The target is a DUF5675 family protein from Duncaniella muris, and the binder is an 89-residue miniprotein.

Target sequence: MNIEHIRSFCGDKYTISHIYVDGKYFCDAIEDKDRGLTSDMTEAQIRNIKVYAQTAIPYGKYNVTIDIVSPKMSQKAVYNPIRAKLPRLLNVKGFDGILVHIGTTEKSSAGCIIVGKNTIKGRVTDSNKTFFALYALMQKARAKNESIIWNITKKK

Starting binder sequence: QNSNMSRAELEILYAELQRMMANAQAAMARIRRRIRRIENAIARGESENEEEDEEELRELREELRQLEEVAELILEMILQVALQLMERQ

Structure prediction before any mutation:
């Protein structure tokens, strides 16, 4: 399963992206501010640029798992169906606990990816439906014993 | 559709979707019980702070609505996978 995450609007406070699954448009995403981080930077270079809880993760390819519990999210009933096993991006340089999750704006996510439909400036809608539709595709990949690759790039 | 999946792969997916539905139903049952408990306390005059209880009820009702929406999505997925499994018998 190949997810192309194309950042199309890089604003002062948030980033809007288009998400493609196996070459087909699937949804939109909102993240914190894109500060030009790349995966070929060192952790020290990233730390020097990063603003805590206000920085989108580096451009690059990440493996995704749905097998790790996110304990902070177990308090939200909407995640009980999946036992708080939210999609987690692995080996994100300079960041810990990077999740794909439900929400509307970039607030308090420390580089996480919020999926939905960008029908309103500065936010996403239908995040609940979008998240579970995406999660079902990840479960299909897992049932097929296929890896899930999340690739973050910038719109040309 | 669940094209490109073998019967064995569909069975794995079906089992996981069934677990998700069971977990959703358990969560909704817990929320419904909590709503009933608070509603009963208000009705009996046993609430120590009705404004706080009404706010908690609004939050619980919204959580329940979200889970009901999720359960509908899971059911749709279960039915799709069940149909594909029937076609492969």
């Amino acid at each position: 399963m190949n997810i192309e995450h194309i950042r199309s609007f890089c604003g002062d406070k948030y980033t809007i992206s288009h998400i493609y699954v196996d070459g087909k448009y699937f949804c939109d995403a909102i993240e914190d501010k894109d500060r030009g981080l790349t995966s070929d930077m060192t952790e020290a270079q990233i730390r020097n640029i990063k603003v805590y809880a206000q920085t989108a993760i580096p451009y690059g390819k990440y493996n995704v798992t749905i097998d790790i519990v996110s304990p902070k999210m177990s308090q939200k009933a909407v995640y009980n169906p999946i036992r708080a096993k939210l999609p987690r991006l692995l080996n994100v340089k300079g960041f810990d606990g990077i999740l794909v999750h439900i929400g509307t704006t970039e607030k308090s996510s420390a580089g996480c990816i919020i999926v939905g439909k960008n029908t309103i400036k500065g936010r996403v809608t239908d995040s609940n439906k979008t998240f579970f539709a995406l999660y079902a595709l990840m479960q299909k990949a897992r049932a097929k014993n296929e890896s899930i690759i999340w690739n973050i790039t910038k719109k040309k | 559709q669940n094209s490109n999946m073998s019967r064995a792969e569909l069975e794995i997916l079906y089992a996981e979707l069934q677990r998700m539905m069971a977990n959703a139903q358990a969560a909704m049952a817990r929320i419904r019980r909590r709503i009933r408990r608070i509603e009963n306390a208000i009705a009996r005059g046993e609430s120590e702070n009705e404004e706080e209880d009404e706010e908690e009820l609004r939050e619980l009702r919204e959580e329940l609505r979200q889970l009901e929406e999720v359960a509908e999505l899971i059911l749709e997925m279960i039915l799709q996978v069940a149909l594909q499994l029937m076609e492969r018998q």

Every structure and every verdict on binding below is computed; none has been measured in a laboratory.

### Trial 1: L13->F, E16->R, Q66->H

The starting design serves as the first reference. Two of its mutated residues lie on helix 1 of the binder: L13 rests against Q139 and K140 of the target, and E16 forms a salt bridge with the target's R83. The third, Q66 on helix 2, makes a hydrogen bond from its backbone to target N128.

The combination is predicted to be neutral, so the reference stays. F13 keeps both of L13's neighbors. R16 gives up the salt bridge and hydrogen-bonds to target Q139 instead, while H66 only grazes N128. Position 13 probably changes little because one nonpolar side chain replaces another against the same two residues.

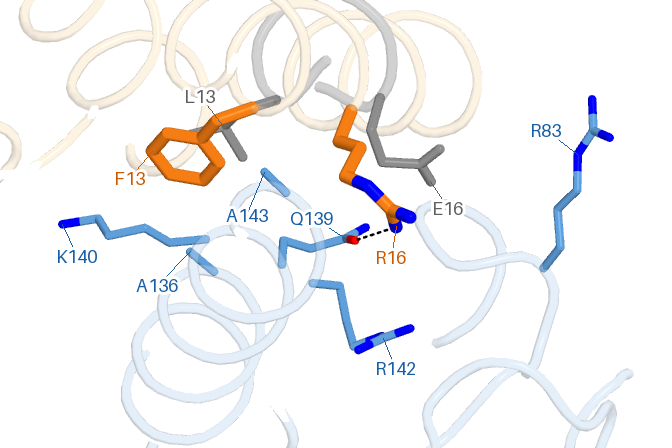
L13->F and E16->R on the binder, with the old side chains in gray, the new ones in orange, and target residues including R83, Q139 and K140 in blue. Dashes in these pictures mark polar contacts in a single prediction; the text goes by what most predictions agree on, which may be fewer bonds.

### Trial 2: N4->Q, M20->Y

N4, in the binder's N-terminal loop, makes only slight contact with target K144. M20, on helix 1, lies against P81 and I82 of the target.

This pair is disfavored by the calculation, and the reference is kept. Q4 touches K144 as lightly as N4 did. Y20 stays on I82 and gains Y135 and Q139, including a hydrogen bond to Q139, but it loses P81. The tyrosine is the likelier cause, though the trial does not separate the two mutations. A flexible, nonpolar methionine may simply suit P81 better than a ring carrying a polar hydroxyl.

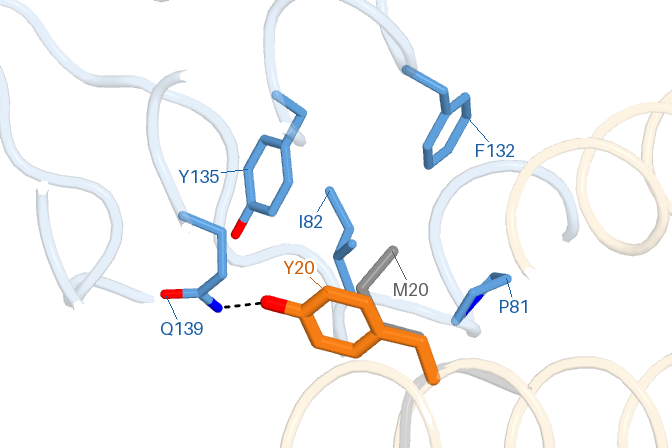
M20->Y on the binder, beside target residues P81, I82, F132, Y135 and Q139.

### Trial 3: Q66->W, L67->E, E69->K

All three mutations fall on one stretch of helix 2. Q66 bonds through its backbone to target N128. L67 covers A77 and P81. E69 hydrogen-bonds to N128 and forms a salt bridge with target K129.

Predicted affinity falls sharply, and the reference is unchanged. The model now places the binder differently on the target, and none of the three new residues keeps a lasting contact there. One likely contributor is charge: E67 puts a negative group where leucine met nonpolar surface, and K69 would bring a positive group toward the positive K129. The trial cannot say which mutation does the most harm.

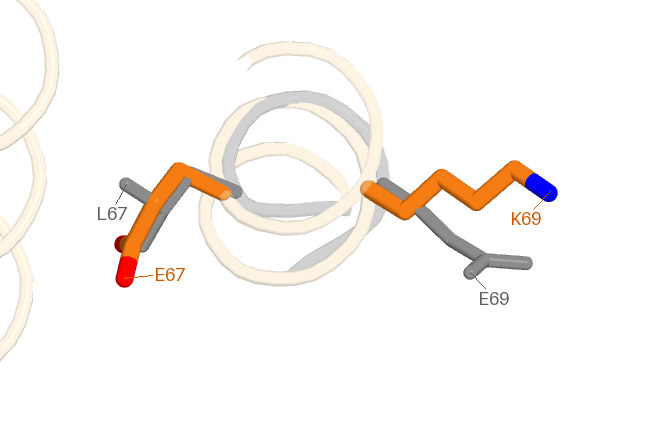
L67->E and E69->K, with the old binder laid onto the new pose; no target residue is close enough to be drawn.

### Trial 4: N4->Y, L13->Q

Position 4 returns, this time with an aromatic residue; N4 has only its faint contact with target K144. L13, as before, sits on Q139 and K140.

The calculation sees no real difference, so the reference stands. Y4 makes a backbone hydrogen bond to K144. The side chain of Q13 hydrogen-bonds to the backbone of target A136 and still covers K140, but no longer Q139. Nearby, the binder's E9 gains a salt bridge with K144 while M5 loses its contact with that lysine. The new polar contacts may roughly offset the nonpolar ones given up.

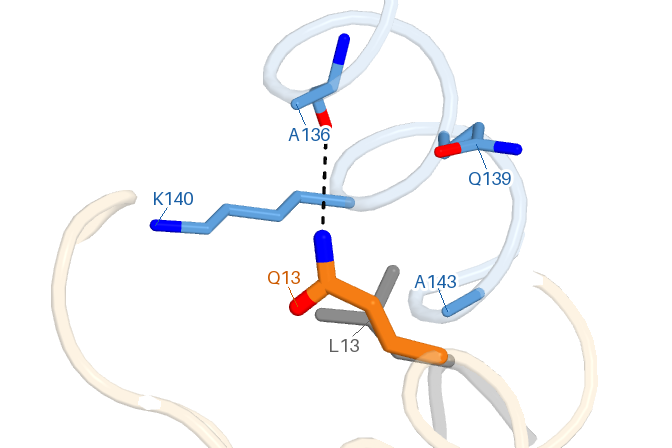
L13->Q on the binder, near target residues A136, Q139, K140 and A143.

### Trial 5: L73->F, M77->E

These positions are one helical turn apart on helix 2. L73 lies against target K129, and M77 against target A136.

The pair scores above the reference, a plain predicted gain, and becomes the new reference. F73 now covers F132, A133 and A136, and E77 forms a salt bridge with K140. The only loss elsewhere is a hydrogen bond from the side chain of the binder's N23 to the backbone of P81. Each new side chain seems matched to its neighbors, an aromatic ring beside F132 and a negative charge beside a lysine. The two were tried together, so neither can claim the gain alone.

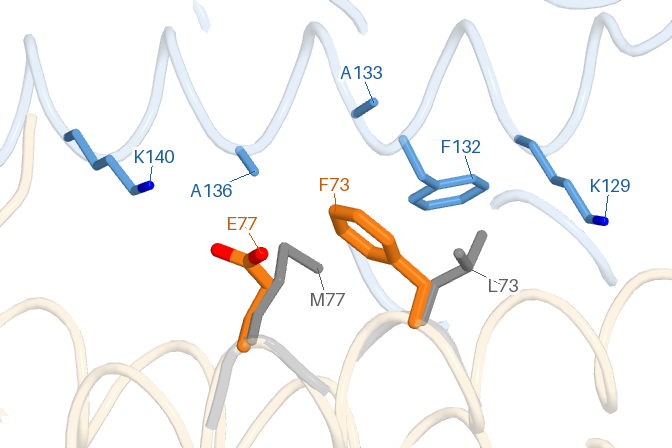
L73->F and M77->E on the binder, with target residues K129, F132, A133, A136 and K140.

### Trial 6: N2->Q, E63->Y

N2, in the N-terminal loop, hydrogen-bonds to target K140. E63, on helix 2, has only a glancing contact with target A77.

Predicted affinity is essentially unchanged, and the reference remains. Q2 loses the bond to K140 and finds no lasting replacement. Y63 spreads over K76 and A77, and N23 regains its bond to the backbone of P81. The larger contact surface of tyrosine may compensate for what is lost at position 2, but the trial cannot test that separately.

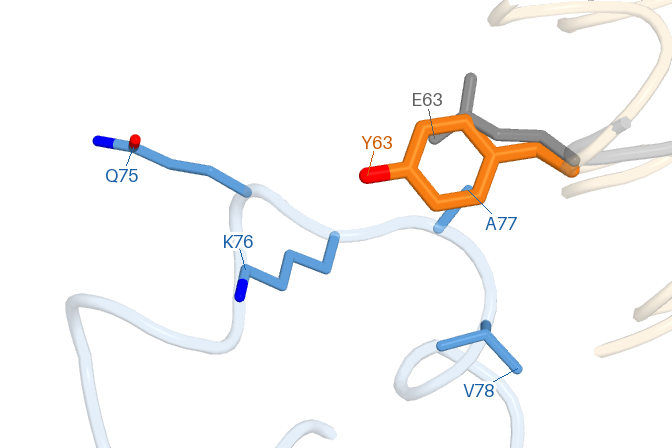
E63->Y on the binder, close to target residues Q75, K76, A77 and V78.

### Trial 7: E16->R, L67->V

Here the charge reversal at position 16 is paired with a smaller nonpolar residue at position 67. In the reference, E16 bridges to target R83, and L67 covers A77, V78 and P81.

The result is predicted to be neutral, leaving the reference in place. R16 ends up near another positive residue, target R142. V67 keeps A77 but drops V78 and P81. The other changes cut both ways: the E77 bridge to K140 and the Q66 backbone bond to N128 disappear, while N23 and R30 of the binder gain hydrogen bonds to the P81 backbone and to N80. Valine is shorter than leucine, which likely explains its narrower reach.

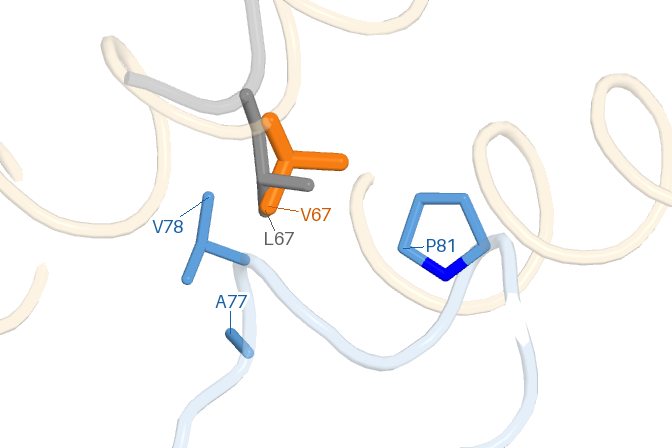
L67->V on the binder, beside target residues A77, V78 and P81.

### Trial 8: Q1->F, I12->W, E77->F

Three aromatic residues go in at once. Q1, at the start of the loop, just touches target K140. I12, on helix 1, sits on target A143. E77 holds its salt bridge with K140.

The set is disfavored by the calculation, so the reference is retained. There is no shortage of new nonpolar contact: F1 reaches L137, W12 covers R142 and A143, and F77 covers F132 and A136. What goes missing is charge pairing, at E77 with K140 and also at E16 with R83 and E69 with K129. Those losses may outweigh the added surface, although the three mutations are not told apart.

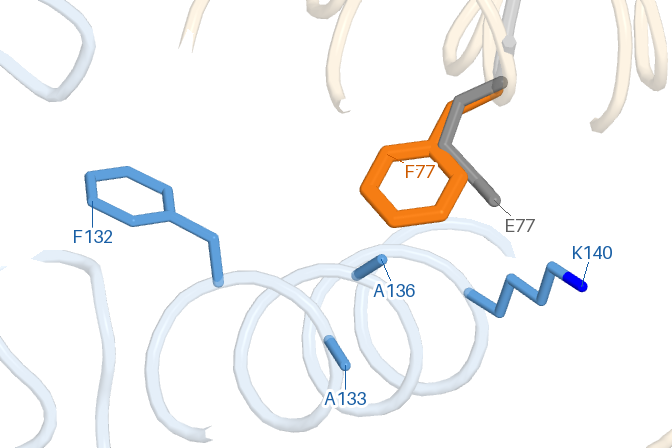
E77->F on the binder, near target residues F132, A133, A136 and K140.

### Trial 9: Q1->N, E9->D, I31->V

Each mutation swaps a residue for a slightly smaller relative. Q1 brushes K140, E9 on helix 1 lies against K144, and I31, also on helix 1, has a marginal contact with A77.

The trial scores level with the reference, which carries on. All three new residues keep the contacts of the old ones. Elsewhere, E63 gains a side-chain hydrogen bond to the backbone of A77, and Q66 reaches V78. The small effect is unsurprising, since charge and polarity are preserved at every position.

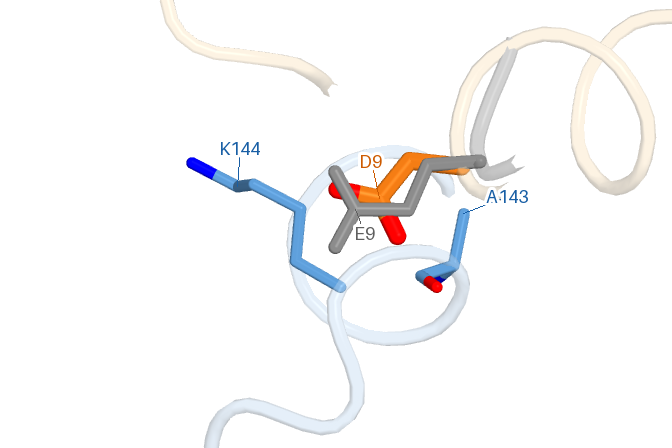
E9->D on the binder, beside target residues A143 and K144.

### Trial 10: E16->Q, A27->L, L67->F

E16 again starts from its bridge to R83. A27, on helix 1, sits on target N80, and L67 on helix 2 covers A77, V78 and P81.

This combination is predicted to be strongly deleterious, and the reference holds. Q16 has only light contact with Q139 and R142. L27 moves onto A77 and away from N80, while F67 keeps V78 but loses A77 and P81. The binder's E69 also loses its hydrogen bond to N128. Two bulkier side chains in the same neighborhood may be too much for the space around A77, though the loss cannot be assigned to either one.

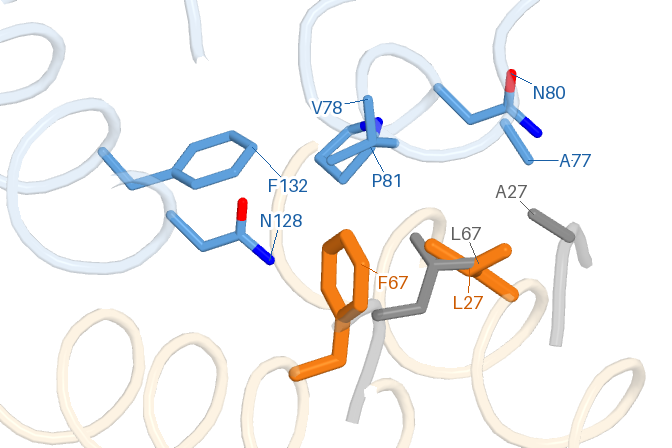
L67->F and A27->L on the binder, with target residues A77, V78, N80, P81, N128 and F132.

### Trial 11: N4->T, A24->P, E69->F

N4 has its usual faint contact with K144. A24, on helix 1, rests on target P81. E69 hydrogen-bonds to N128 and bridges to K129, despite sitting near the negatively charged D126 of the target.

Predicted affinity drops by a large margin, and the reference does not change. The model no longer settles on a trustworthy way for the binder to dock, so the new contacts cannot be read. Proline is a likely contributor, because it disrupts helices when placed within them. E69->F also removes a charge that faced K129, and its share is unknown.

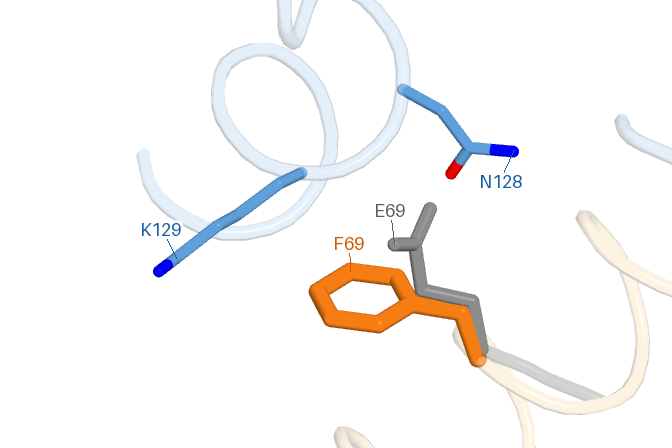
E69->F on the binder, beside target residues N128 and K129.

### Trial 12: R30->E, L67->K

R30, on helix 1, makes only slight contact with target N80. L67 is the larger contributor, covering A77, V78 and P81.

The calculation strongly disfavors the pair, and the reference is kept. Once more the predicted docking is too uncertain to interpret contact by contact. The likelier problem is K67, which places a positive charge where the reference has a nonpolar side chain against largely nonpolar surface. R30->E reverses a charge as well, so some doubt remains.

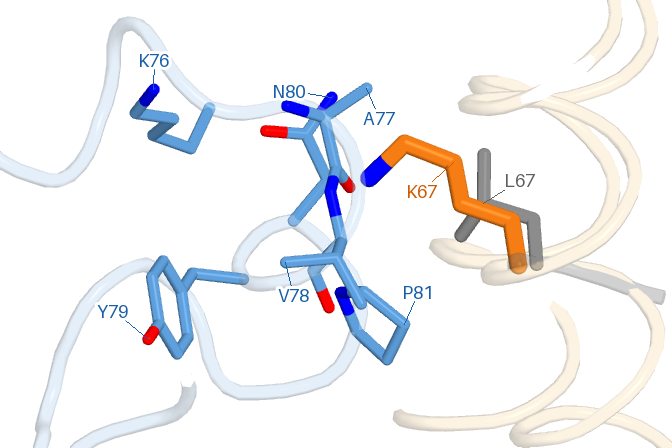
L67->K, with the variant laid onto the earlier design's pose, near target residues K76 to P81.

### Trial 13: L13->Y, E59->D, Q66->M

L13 sits on Q139 and K140. E59, on helix 2, has no lasting contact with the target. Q66 contributes its backbone hydrogen bond to N128.

Here predicted affinity rises, and the triple mutant becomes the new reference. Y13 keeps the same two neighbors as L13. D59 remains away from the target. M66 preserves the backbone bond to N128 and adds side-chain contact with V78 and N128, while E63 gains a side-chain bond to the backbone of A77. The nonpolar methionine meeting V78 is a reasonable explanation, but Y13 arrived with it and may share in the gain.

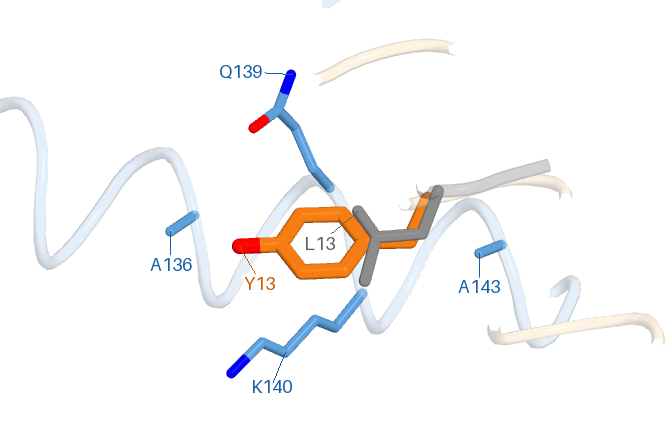
L13->Y on the binder, with target residues A136, Q139, K140 and A143.

### Trial 14: M5->E, I12->G

M5, in the N-terminal loop, lies over K140 and K144 of the target. I12 on helix 1 covers A143.

The pair scores below the reference, which stays as it is. E5 forms a salt bridge with K144 but no longer covers K140, and N2 loses its hydrogen bond to K140. G12 has no lasting contact with the target. Glycine has no side chain with which to cover A143, a likely part of the loss. The new salt bridge evidently does not make up the difference.

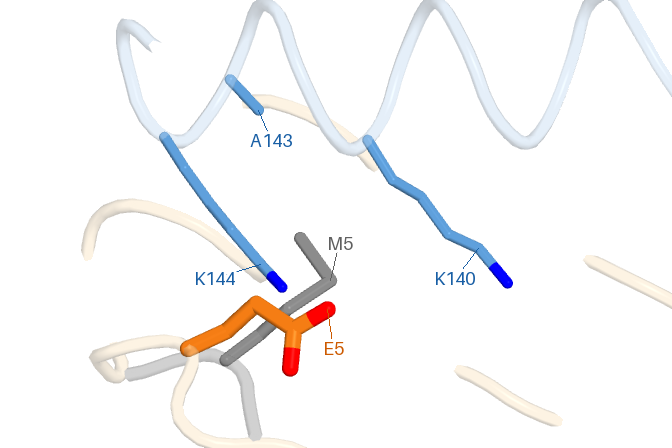
M5->E on the binder, beside target residues K140, A143 and K144.

### Trial 15: E9->F, M20->Y, V70->Y

M20->Y returns in new company. E9 lies against K144, M20 covers P81, I82 and F132, and V70 on helix 2 sits on P81 and F132.

The set is predicted to be heavily deleterious, so the reference remains. No dependable docked arrangement emerges, which leaves the new contacts unknown. Three larger aromatic side chains may not fit where smaller or more flexible ones did. The trial does not show which of them matters most.

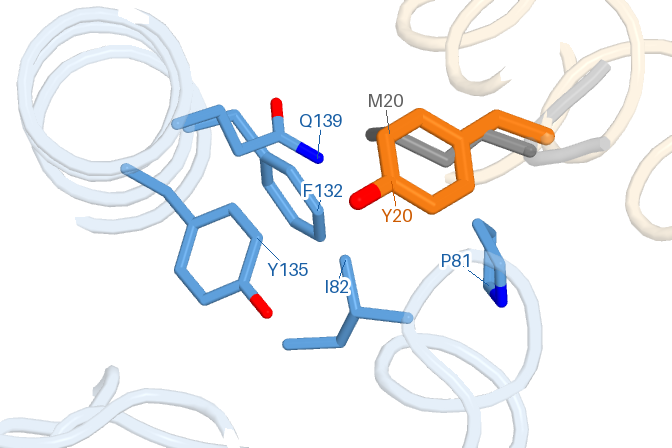
M20->Y, with the variant laid onto the earlier design's pose, near target residues P81, I82, F132, Y135 and Q139.

### Trial 16: E16->S, M66->L, F73->A

E16 bridges to R83. M66 touches V78 and N128 and holds the backbone bond to N128. F73 covers F132, A133 and A136.

A predicted loss follows, and the reference is unchanged. S16 only skims Q139. L66 keeps N128 but loses V78 and the backbone bond. A73 has no lasting target contact. Alanine is too small to replace the phenylalanine's broad contact, which is probably part of the cost, though all three positions lost something.

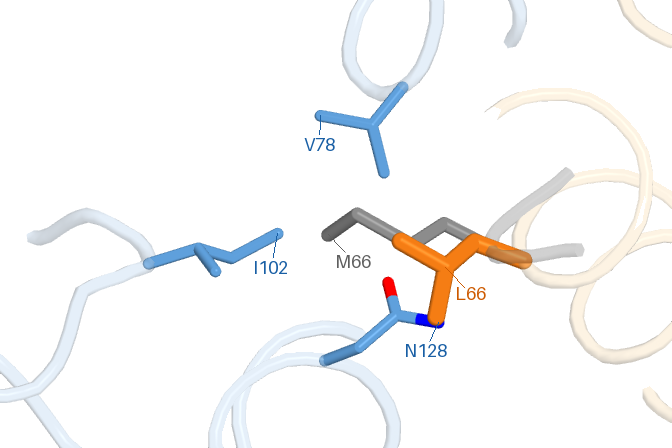
M66->L on the binder, beside target residues V78, I102 and N128.

### Trial 17: E52->A, E63->Q

E52, on helix 2, does not contact the target. E63 makes a side-chain hydrogen bond to the backbone of A77.

The calculation rates the two designs about equal, and the reference is retained. A52 is still clear of the target, and Q63 merely grazes A77. Losing the E63 bond has no visible cost here, perhaps because this contact contributes little.

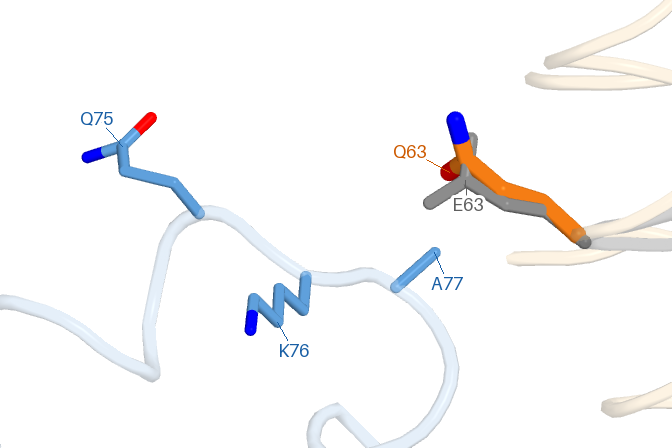
E63->Q on the binder, near target residues Q75, K76 and A77.

### The overall best

The best design is the triple mutant from trial 13, which also carries the two mutations from trial 5. It differs from the start by L13->Y, E59->D, Q66->M, L73->F and M77->E, and it is predicted to bind better than the starting design.

Final binder sequence: QNSNMSRAELEIYYAELQRMMANAQAAMARIRRRIRRIENAIARGESENEEEDEEELRDLREELRMLEEVAEFILEEILQVALQLMERQ

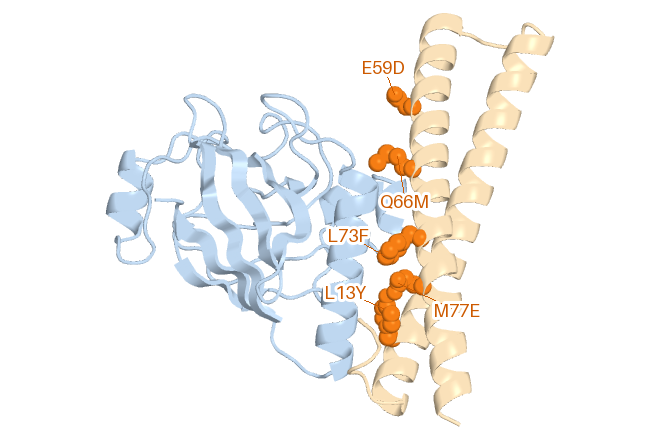
The whole final complex, with the target in pale blue, the binder in pale orange, and the side chains that differ from the start as orange spheres.

### What this target wants from a binder

The predictions favor a nonpolar center flanked by charge. At the center, binder residues M20, L67 and V70 gather around target P81, with A77, V78, I82 and F132 close by. Position 67 favors a modest aliphatic side chain: valine is tolerated, while every set containing a charged residue or phenylalanine there falls sharply. At position 20, methionine is favored over tyrosine, which appears in two losing sets.

Farther along helix 2, phenylalanine at 73 suits F132, A133 and A136, and glutamate at 77 suits K140. Both came in together, and later sets that removed either one scored lower or, when only the E77 bridge was lost, about even. Methionine at 66 suits V78 and N128, with the caveat that it arrived alongside Y13. Position 13 accepts leucine, phenylalanine, glutamine or tyrosine.

The target's lysines favor acidic partners, with E69 facing K129 and an acid at position 9 near K144. Still, not every polar contact is essential. Arginine at 16 breaks the bridge to R83 without a net cost in two combinations, and the hydrogen bonds from N2 and E63 also look dispensable.

The predictions advise against charge at position 67, proline within helix 1, and glycine at 12, where I12 covers A143. They also caution against adding bulk around A77 and P81. Most of these warnings come from combined mutations, so they are best treated as leads to test one at a time.